Target, a DUF4240 domain-containing protein from the Bacillus cereus group: MKEREFWELVNQSVTKDEKPQKWLIKHKLYLTNQHKWLINQLAEKKIIEIIAFHEICTKIHSKLLTDGEEIRMVLQTRVDFCSSDGYWDFCAWLVSRGEEVVKSVLEDSKYLIQLLPERTEYPPFYEDFMYIAQHAYKKKRENVLDDMDTSVDENKFVLLMTDDFHQAMKKVNQA

Starting design, a 72-residue minibinder: MTRSERLAELKAIGAGMNIEQLREFGLEIAREHYPPSGPRFQRKKARLEAALAEGNFEEFFDVLERVIAFSQ

Folding the sequences together gives this model.
Amino acid sequence: MKEREFWELVNQSVTKDEKPQKWLIKHKLYLTNQHKWLINQLAEKKIIEIIAFHEICTKIHSKLLTDGEEIRMVLQTRVDFCSSDGYWDFCAWLVSRGEEVVKSVLEDSKYLIQLLPERTEYPPFYEDFMYIAQHAYKKKRENVLDDMDTSVDENKFVLLMTDDFHQAMKKVNQA
Amino acid sequence: MTRSERLAELKAIGAGMNIEQLREFGLEIAREHYPPSGPRFQRKKARLEAALAEGNFEEFFDVLERVIAFSQ
């Protein structure tokens, strides 16, 4: 998967909800159509494509952190509180809004005033956007568990799938 | 409850705790809101531990306040 394909998926995912996603509650993000649709689309792809999505997402998010001094400064005029941890989750929300939003904010941080026209206590958060590839990988591998004999510990399975994903990323990056 | 009230409560509970006690206090709160096997918990654990290692108690309590405020 290339960055163009990444943005095509993310841009399409934004259209899956009828209402703008200003203030997603991160522990209920599994209720959004965008979130569910992205996981389902990625789970149908090869593991290498799921890993590429994760790496591209992380790269774009890291750019917003590293080059985001003006972005954070403008954000602080729109919200009462923005800790470094909160800014991380806000940047995840920015990536989830699509290519035009991210590029516009990177080009001119004042674009945030259009995105956030009202002053609020906290910025919008979407931390779980950063975990979509891991969840898609887990969903793809769950078909193996459905065919297995009983008594698999769900917590043990989640740990195995997380470890498998990191090992798969390491293997792909070393090839 | 306001951000200031949550911070004041967290700081009052943490008063007199050493670094190891603060670490366990923070991880207990994170565990109450996030599955320990999941990436949310792992990331919050890493940020809480990094804040304590740097002696940045303001960041430590800000992370905890956000865990409580955002998860509800």
């Amino acid at each position: 998967m290339k960055e163009r394909e990444f943005w095509e998926l993310v841009n399409q995912s934004v259209t899956k909800d009828e209402k703008p996603q200003k203030w997603l509650i991160k522990h209920k993000l599994y209720l959004t159509n965008q979130h569910k649709w992205l996981i389902n689309q990625l789970a149908e792809k090869k593991i290498i494509e799921i890993i590429a999505f994760h790496e591209i997402c992380t790269k774009i998010h890291s750019k917003l952190l590293t080059d985001g001094e003006e972005i954070r400064m403008v954000l602080q005029t729109r919200v009462d509180f923005c800790s470094s941890d909160g800014y991380w989750d806000f940047c995840a929300w920015l990536v989830s809004r699509g290519e035009e939003v991210v590029k516009s904010v990177l080009e001119d941080s004042k674009y945030l005033i259009q995105l956030l026209p009202e002053r609020t206590e906290y910025p919008p958060f979407y931390e779980d956007f950063m975990y979509i590839a891991q969840h898609a990988y887990k969903k793809k591998r769950e078909n193996v568990l459905d065919d297995m004999d009983t008594s698999v510990d769900e917590n043990k399975f989640v740990l195995l799938m997380t470890d498998d994903f990191h090992q798969a990323m390491k293997k792909v990056n070393q090839a | 409850m306001t951000r200031s009230e949550r911070l004041a409560e967290l700081k009052a509970i943490g008063a007199g705790m050493n670094i190891e006690q603060l670490r366990e206090f923070g991880l207990e709160i994170a565990r109450e809101h996030y599955p320990p096997s999941g990436p949310r918990f792992q990331r919050k654990k890493a940020r809480l531990e990094a804040a304590l290692a740097e002696g940045n108690f303001e960041e430590f309590f800000d992370v905890l306040e956000r865990v409580i405020a955002f998860s509800q």

The site centres on the target's acidic D85, D89 and E127, with S83 and S84 nearby and aromatic F81, Y122, F125 and Y131 around them. The binder meets it mainly through helices 3 and 4. All structures and effects on binding are computed, not measured. Each round mutates the current lead, meaning the best design so far, and is compared with it.

Round 1 makes R47→S + A69→I in the starting design. R47 forms a salt bridge with target D85 and a hydrogen bond with S84, while A69 has no stable partner. The pair is predicted to bind far better and becomes the current lead. S47 hydrogen-bonds to target D85, and I69 only grazes Y122. A small polar residue may fit beside D85 more easily than arginine, though neither mutation is tested alone.

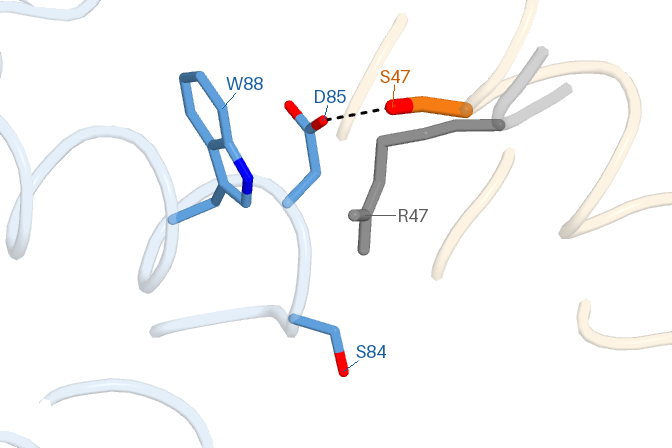
R47→S beside target S84, D85 and W88, with the old side chain gray, the new one orange and target residues blue. These views use one predicted model apiece and draw its polar contacts as dashes; the text counts only contacts that most of the models share.

Round 2 tries P39→I + S47→N + E59→Q + E65→M. P39 rests on target Y131; the other three hydrogen-bond to target D85, the S84 and D85 backbone, and Y122, respectively. The set is predicted to be strongly deleterious and is dropped. I39 and N47 preserve the old contacts, but Q59 and M65 merely brush the target, so their lost hydrogen bonds are a likely cost.

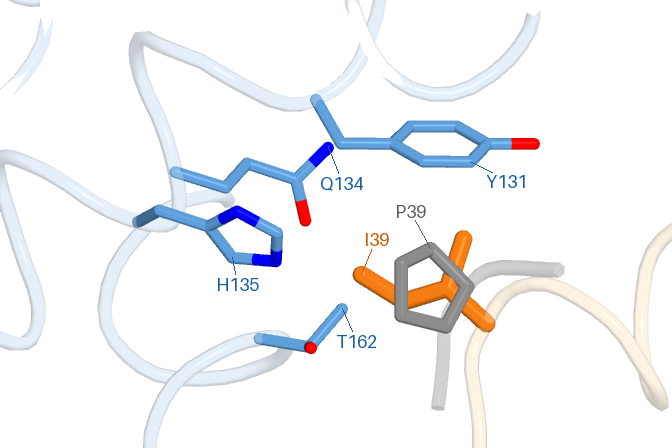
P39→I near target Y131, Q134 and H135.

Round 3 is K44→R + F57→L. K44 pairs with target D85, D89 and E127, and F57 makes no lasting contact. This variant is predicted to bind better and takes over as the current lead. R44 keeps those salt bridges, binder R43 gains a hydrogen bond to the target D85 backbone, and L57 stays off the interface. Arginine's broad charged group may suit the clustered acids, although an indirect effect of L57 is possible.

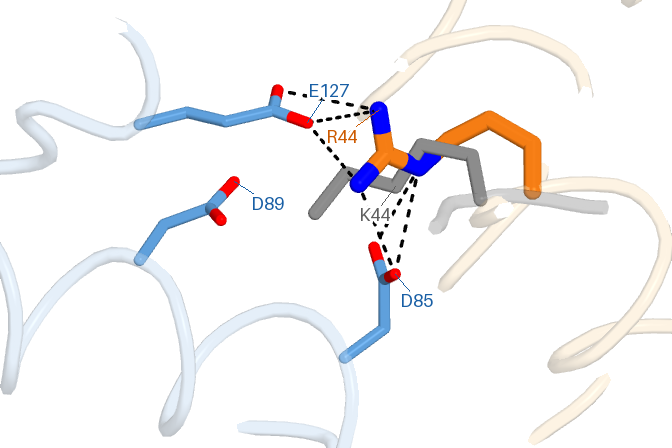
K44→R facing target D85, D89 and E127.

Round 4 combines R44→K + E65→N. R44 engages the acidic cluster, while E65 lies against target Y122 and hydrogen-bonds to it. Predicted binding is far worse, and the current lead stands. K44 retains the salt bridges, but N65 loses contact, the pose shifts and binder R6 lets go of target E121 and Y122. Disruption along this loop probably contributes.

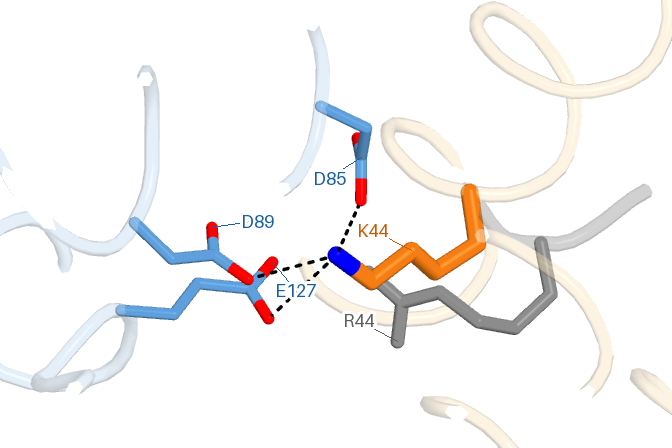
R44→K with target D85, D89 and E127.

Round 5 introduces R43→V + D62→I. R43 bridges the acidic cluster and leans on target W88; D62 touches target F81 and hydrogen-bonds to S83. The pair is predicted to be highly deleterious and is discarded. No reliable pose emerges, so the loss of these polar contacts is only a plausible cause.

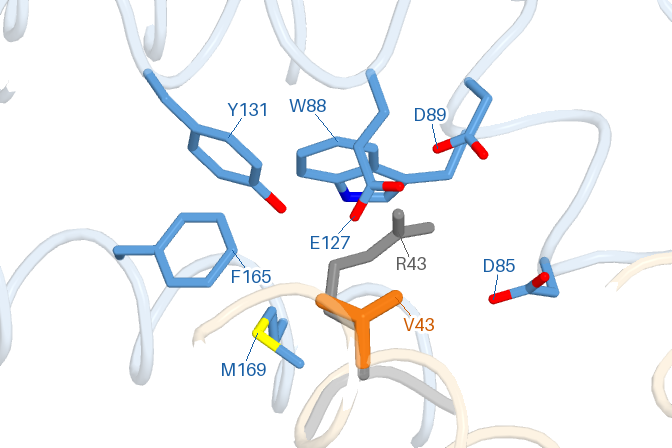
R43→V laid onto the earlier pose, near target D85, W88, D89 and E127.

Round 6 tests R44→N + Q72→W. R44 sits at the acidic cluster, and Q72 just reaches target K28. The variant is predicted to bind far worse and is set aside. Its placement is uncertain, but neutral asparagine could not replace arginine's salt bridges.

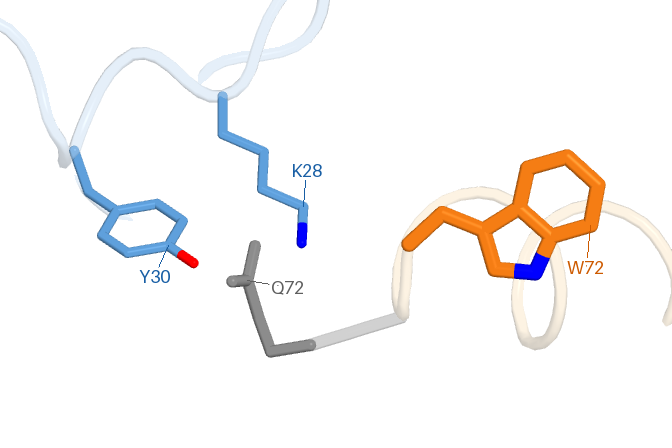
Q72→W laid onto the earlier pose, near target K28 and Y30.

Round 7 makes R40→E + R43→G, at arginines paired with target D128 and the acidic cluster, respectively. A large loss of binding is predicted, and neither is kept. The complex cannot be modelled with confidence; removing positive charge while adding an acid probably suits this negative surface poorly.

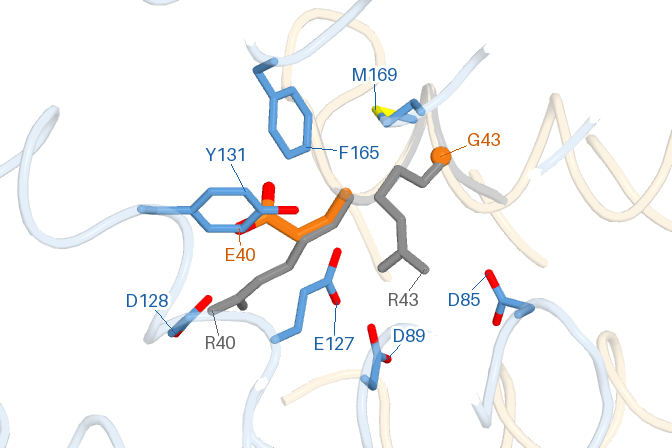
R40→E + R43→G laid onto the earlier pose, near target D85, D89, E127 and D128.

Round 8 is P39→M + V63→W. P39 contacts target Y131, and V63 lies against D85. Together they are predicted to be strongly deleterious, leaving the current lead unchanged. Both contacts persist, and M39 also reaches target V158, so the contacts do not explain the result.

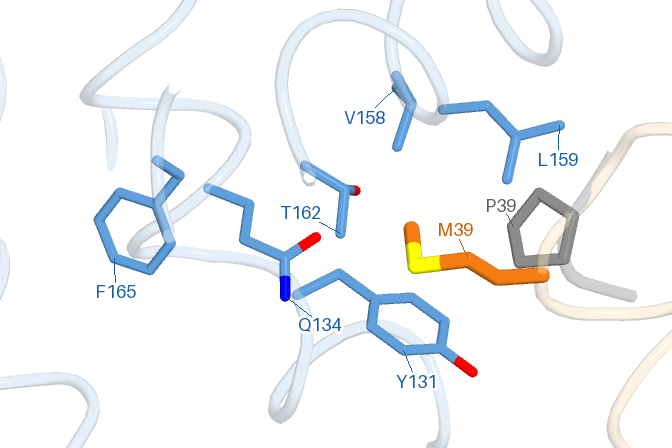
P39→M among target Y131, V158 and L159.

Round 9 pairs R44→K + D62→I, at residues facing the acidic cluster and target F81 and S83, respectively. This design is predicted to bind worse and is not retained. K44 misses target E127, while I62 keeps the packing but cannot make aspartate's hydrogen bonds to target S83. Either loss could matter.

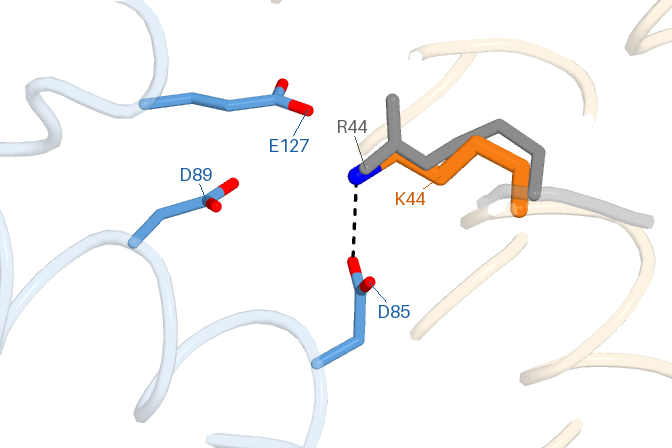
R44→K beside target D85, D89 and E127.

Round 10 tries R66→E + F70→A. R66 forms salt bridges with target D85 and D89, and F70 nestles against target Y122 and F125. The pair is predicted to be deleterious and is dropped. E66 puts a negative charge near those same acids, and A70 only skims target K26. Repulsion and lost aromatic packing are both likely costs.

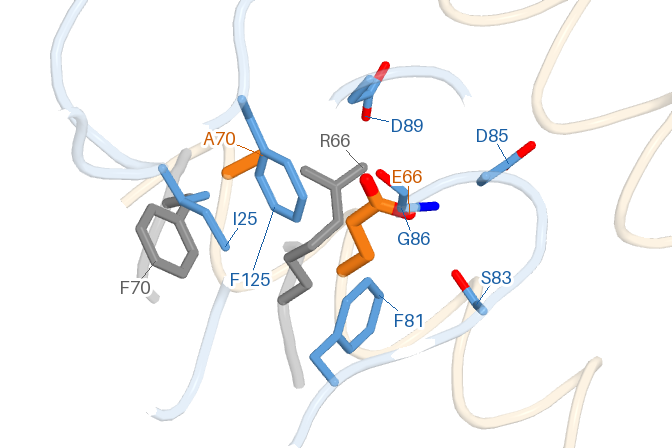
R66→E + F70→A near target D85, D89 and F125.

Round 11 makes P39→H + E59→D. P39 meets target Y131; E59 touches target S83 and S84 and hydrogen-bonds to the S84 backbone. Binding is predicted to be far worse, so the current lead stays. H39 still meets Y131, but the shorter D59 retains only its S83 contact. The missing bond or the loss of proline's rigidity may be responsible.

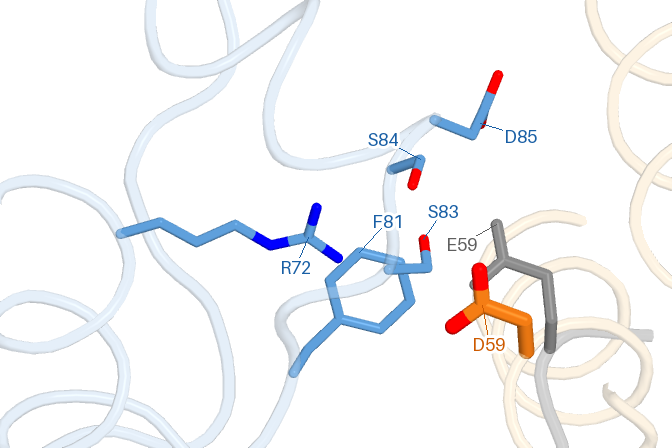
E59→D beside target S83, S84 and D85.

Round 12 combines R43→D + S47→H + A50→Y + E59→N. R43 engages the acidic cluster, S47 and E59 hydrogen-bond to target D85 and S84, and A50 has no regular partner. The variant is predicted to bind far worse and is discarded. It has no dependable pose, though an acid facing the cluster is a reasonable suspect.

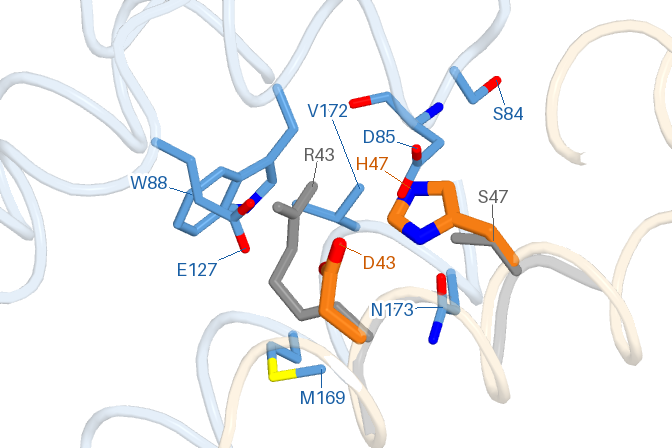
R43→D + S47→H laid onto the earlier pose, near target D85, W88 and E127.

Round 13 tests R40→H + E58→P + E59→D + I69→A. R40 pairs with target D128 and E59 bonds to the S84 backbone, while E58 and I69 graze target F81 and Y122. The set is predicted to be beneficial and becomes the current lead. H40 hydrogen-bonds to target D128 and lies against E127 and Y131, P58 settles on target F81, and A69 remains marginal. D59 bonds to both the backbone and side chain of target S84, unlike in round 11, suggesting that its fit depends on its neighbours. The added packing may help, but no single mutation can be credited.

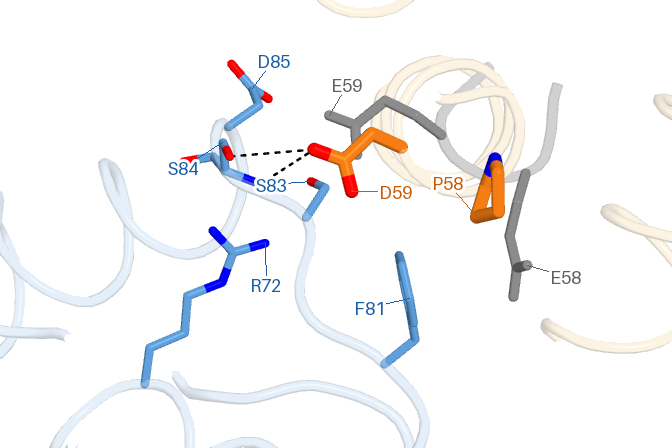
E58→P + E59→D near target F81, S83 and S84.

Round 14 is S37→P + S47→D + D62→L + F70→Y. S37 brushes target L159, S47 and D62 hydrogen-bond to target D85 and S83, and F70 contacts target Y122 and F125. Far worse binding is predicted, and none is carried forward. The pose is unresolved; repulsion between binder D47 and target D85 is one possible reason.

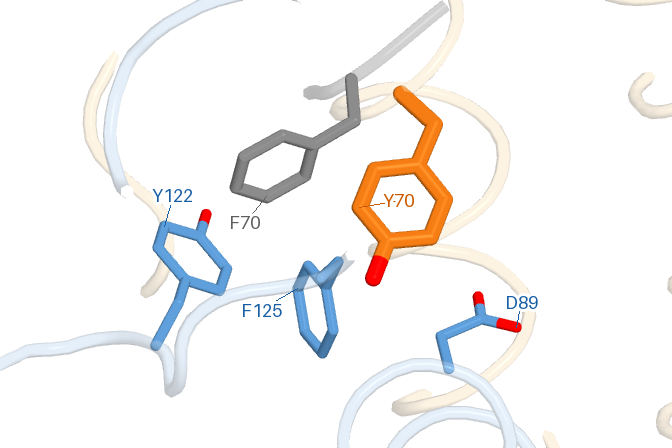
F70→Y laid onto the earlier pose, near target D89, Y122 and F125.

Round 15 introduces G38→F + S47→K. G38 lightly touches target L159, and S47 bonds to D85. The pair is predicted to be highly deleterious and is dropped. No trustworthy pose shows why, but lysine may be too long here, or the binder's loop may need glycine's flexibility.

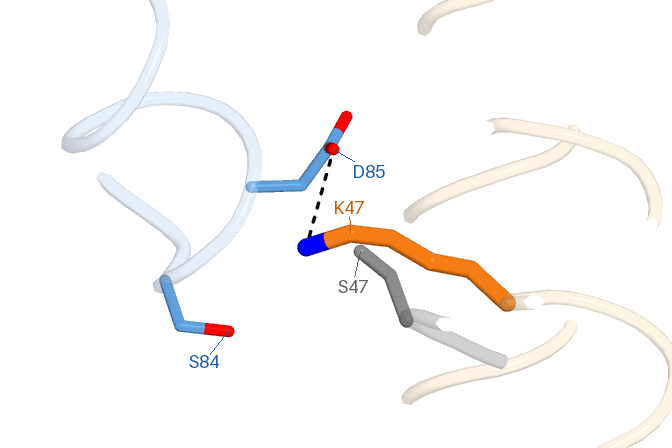
S47→K beside target S84 and D85.

Round 16 makes R3→I + R44→K. R3 lies on target F81 and Y122, and R44 bridges the acids. The design is predicted to bind far worse, and the current lead holds. K44 keeps the salt bridges, but I3 only grazes target K26, and binder F70 loses target Y122 and F125. Poorer coverage of the aromatic residues probably contributes.

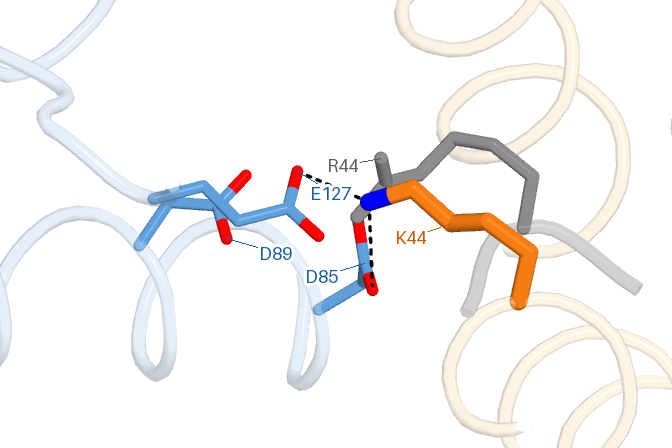
R44→K facing target D85, D89 and E127.

Round 17 tries D62→N + F70→W. D62 hydrogen-bonds to target S83 and touches F81; F70 rests on target Y122 and F125. The pair is predicted to be deleterious and is not kept. W70 adds contacts with target I25 and K26, while N62 retains only F81. The extra packing may not make up for losing S83.

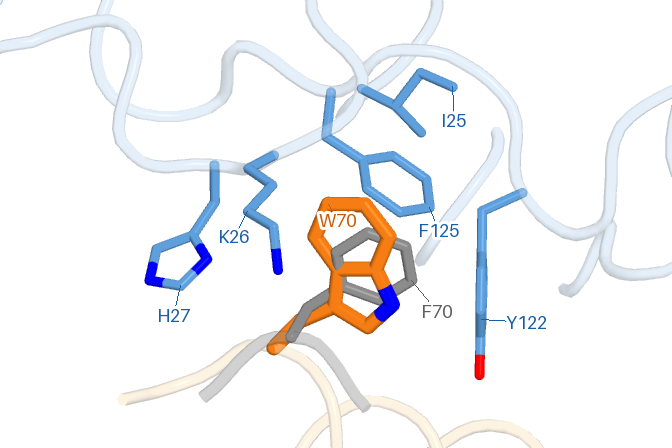
F70→W among target I25, K26, Y122 and F125.

The best design overall comes from round 13 and is predicted to bind far better than the start, with a confidently modelled interface. It carries R40→H + K44→R + R47→S + F57→L + E58→P + E59→D.

Final sequence: MTRSERLAELKAIGAGMNIEQLREFGLEIAREHYPPSGPHFQRRKASLEAALAEGNLPDFFDVLERVIAFSQ

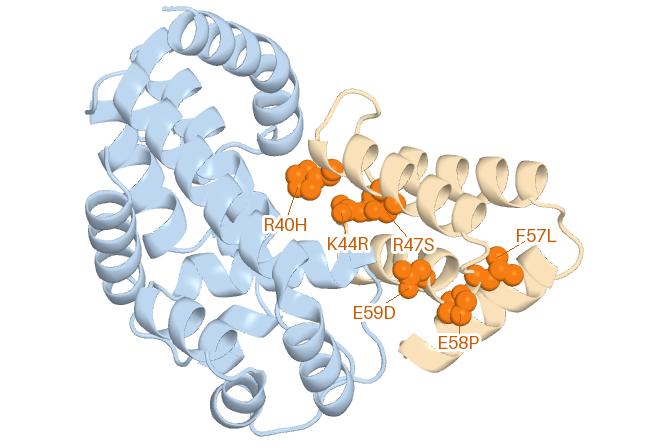
The final complex, with the target pale blue, the binder pale orange and side chains that differ from the start as orange spheres.

Because mutations always come in groups, preferences at single positions are inferences. The predictions favor arginines at binder positions 43, 44 and 66 against the target's acidic cluster, with a small serine at 47 beside target D85. Around this centre they favor hydrogen-bonding acids at 59, 62 and 65, facing target S84, S83 and Y122, and packing by binder R3, P39, H40, P58 and F70 on the target's aromatic residues. They disfavor acids aimed at the cluster, neutral replacements at 43 or 44, larger residues at 47, and added bulk at the expense of polar contacts.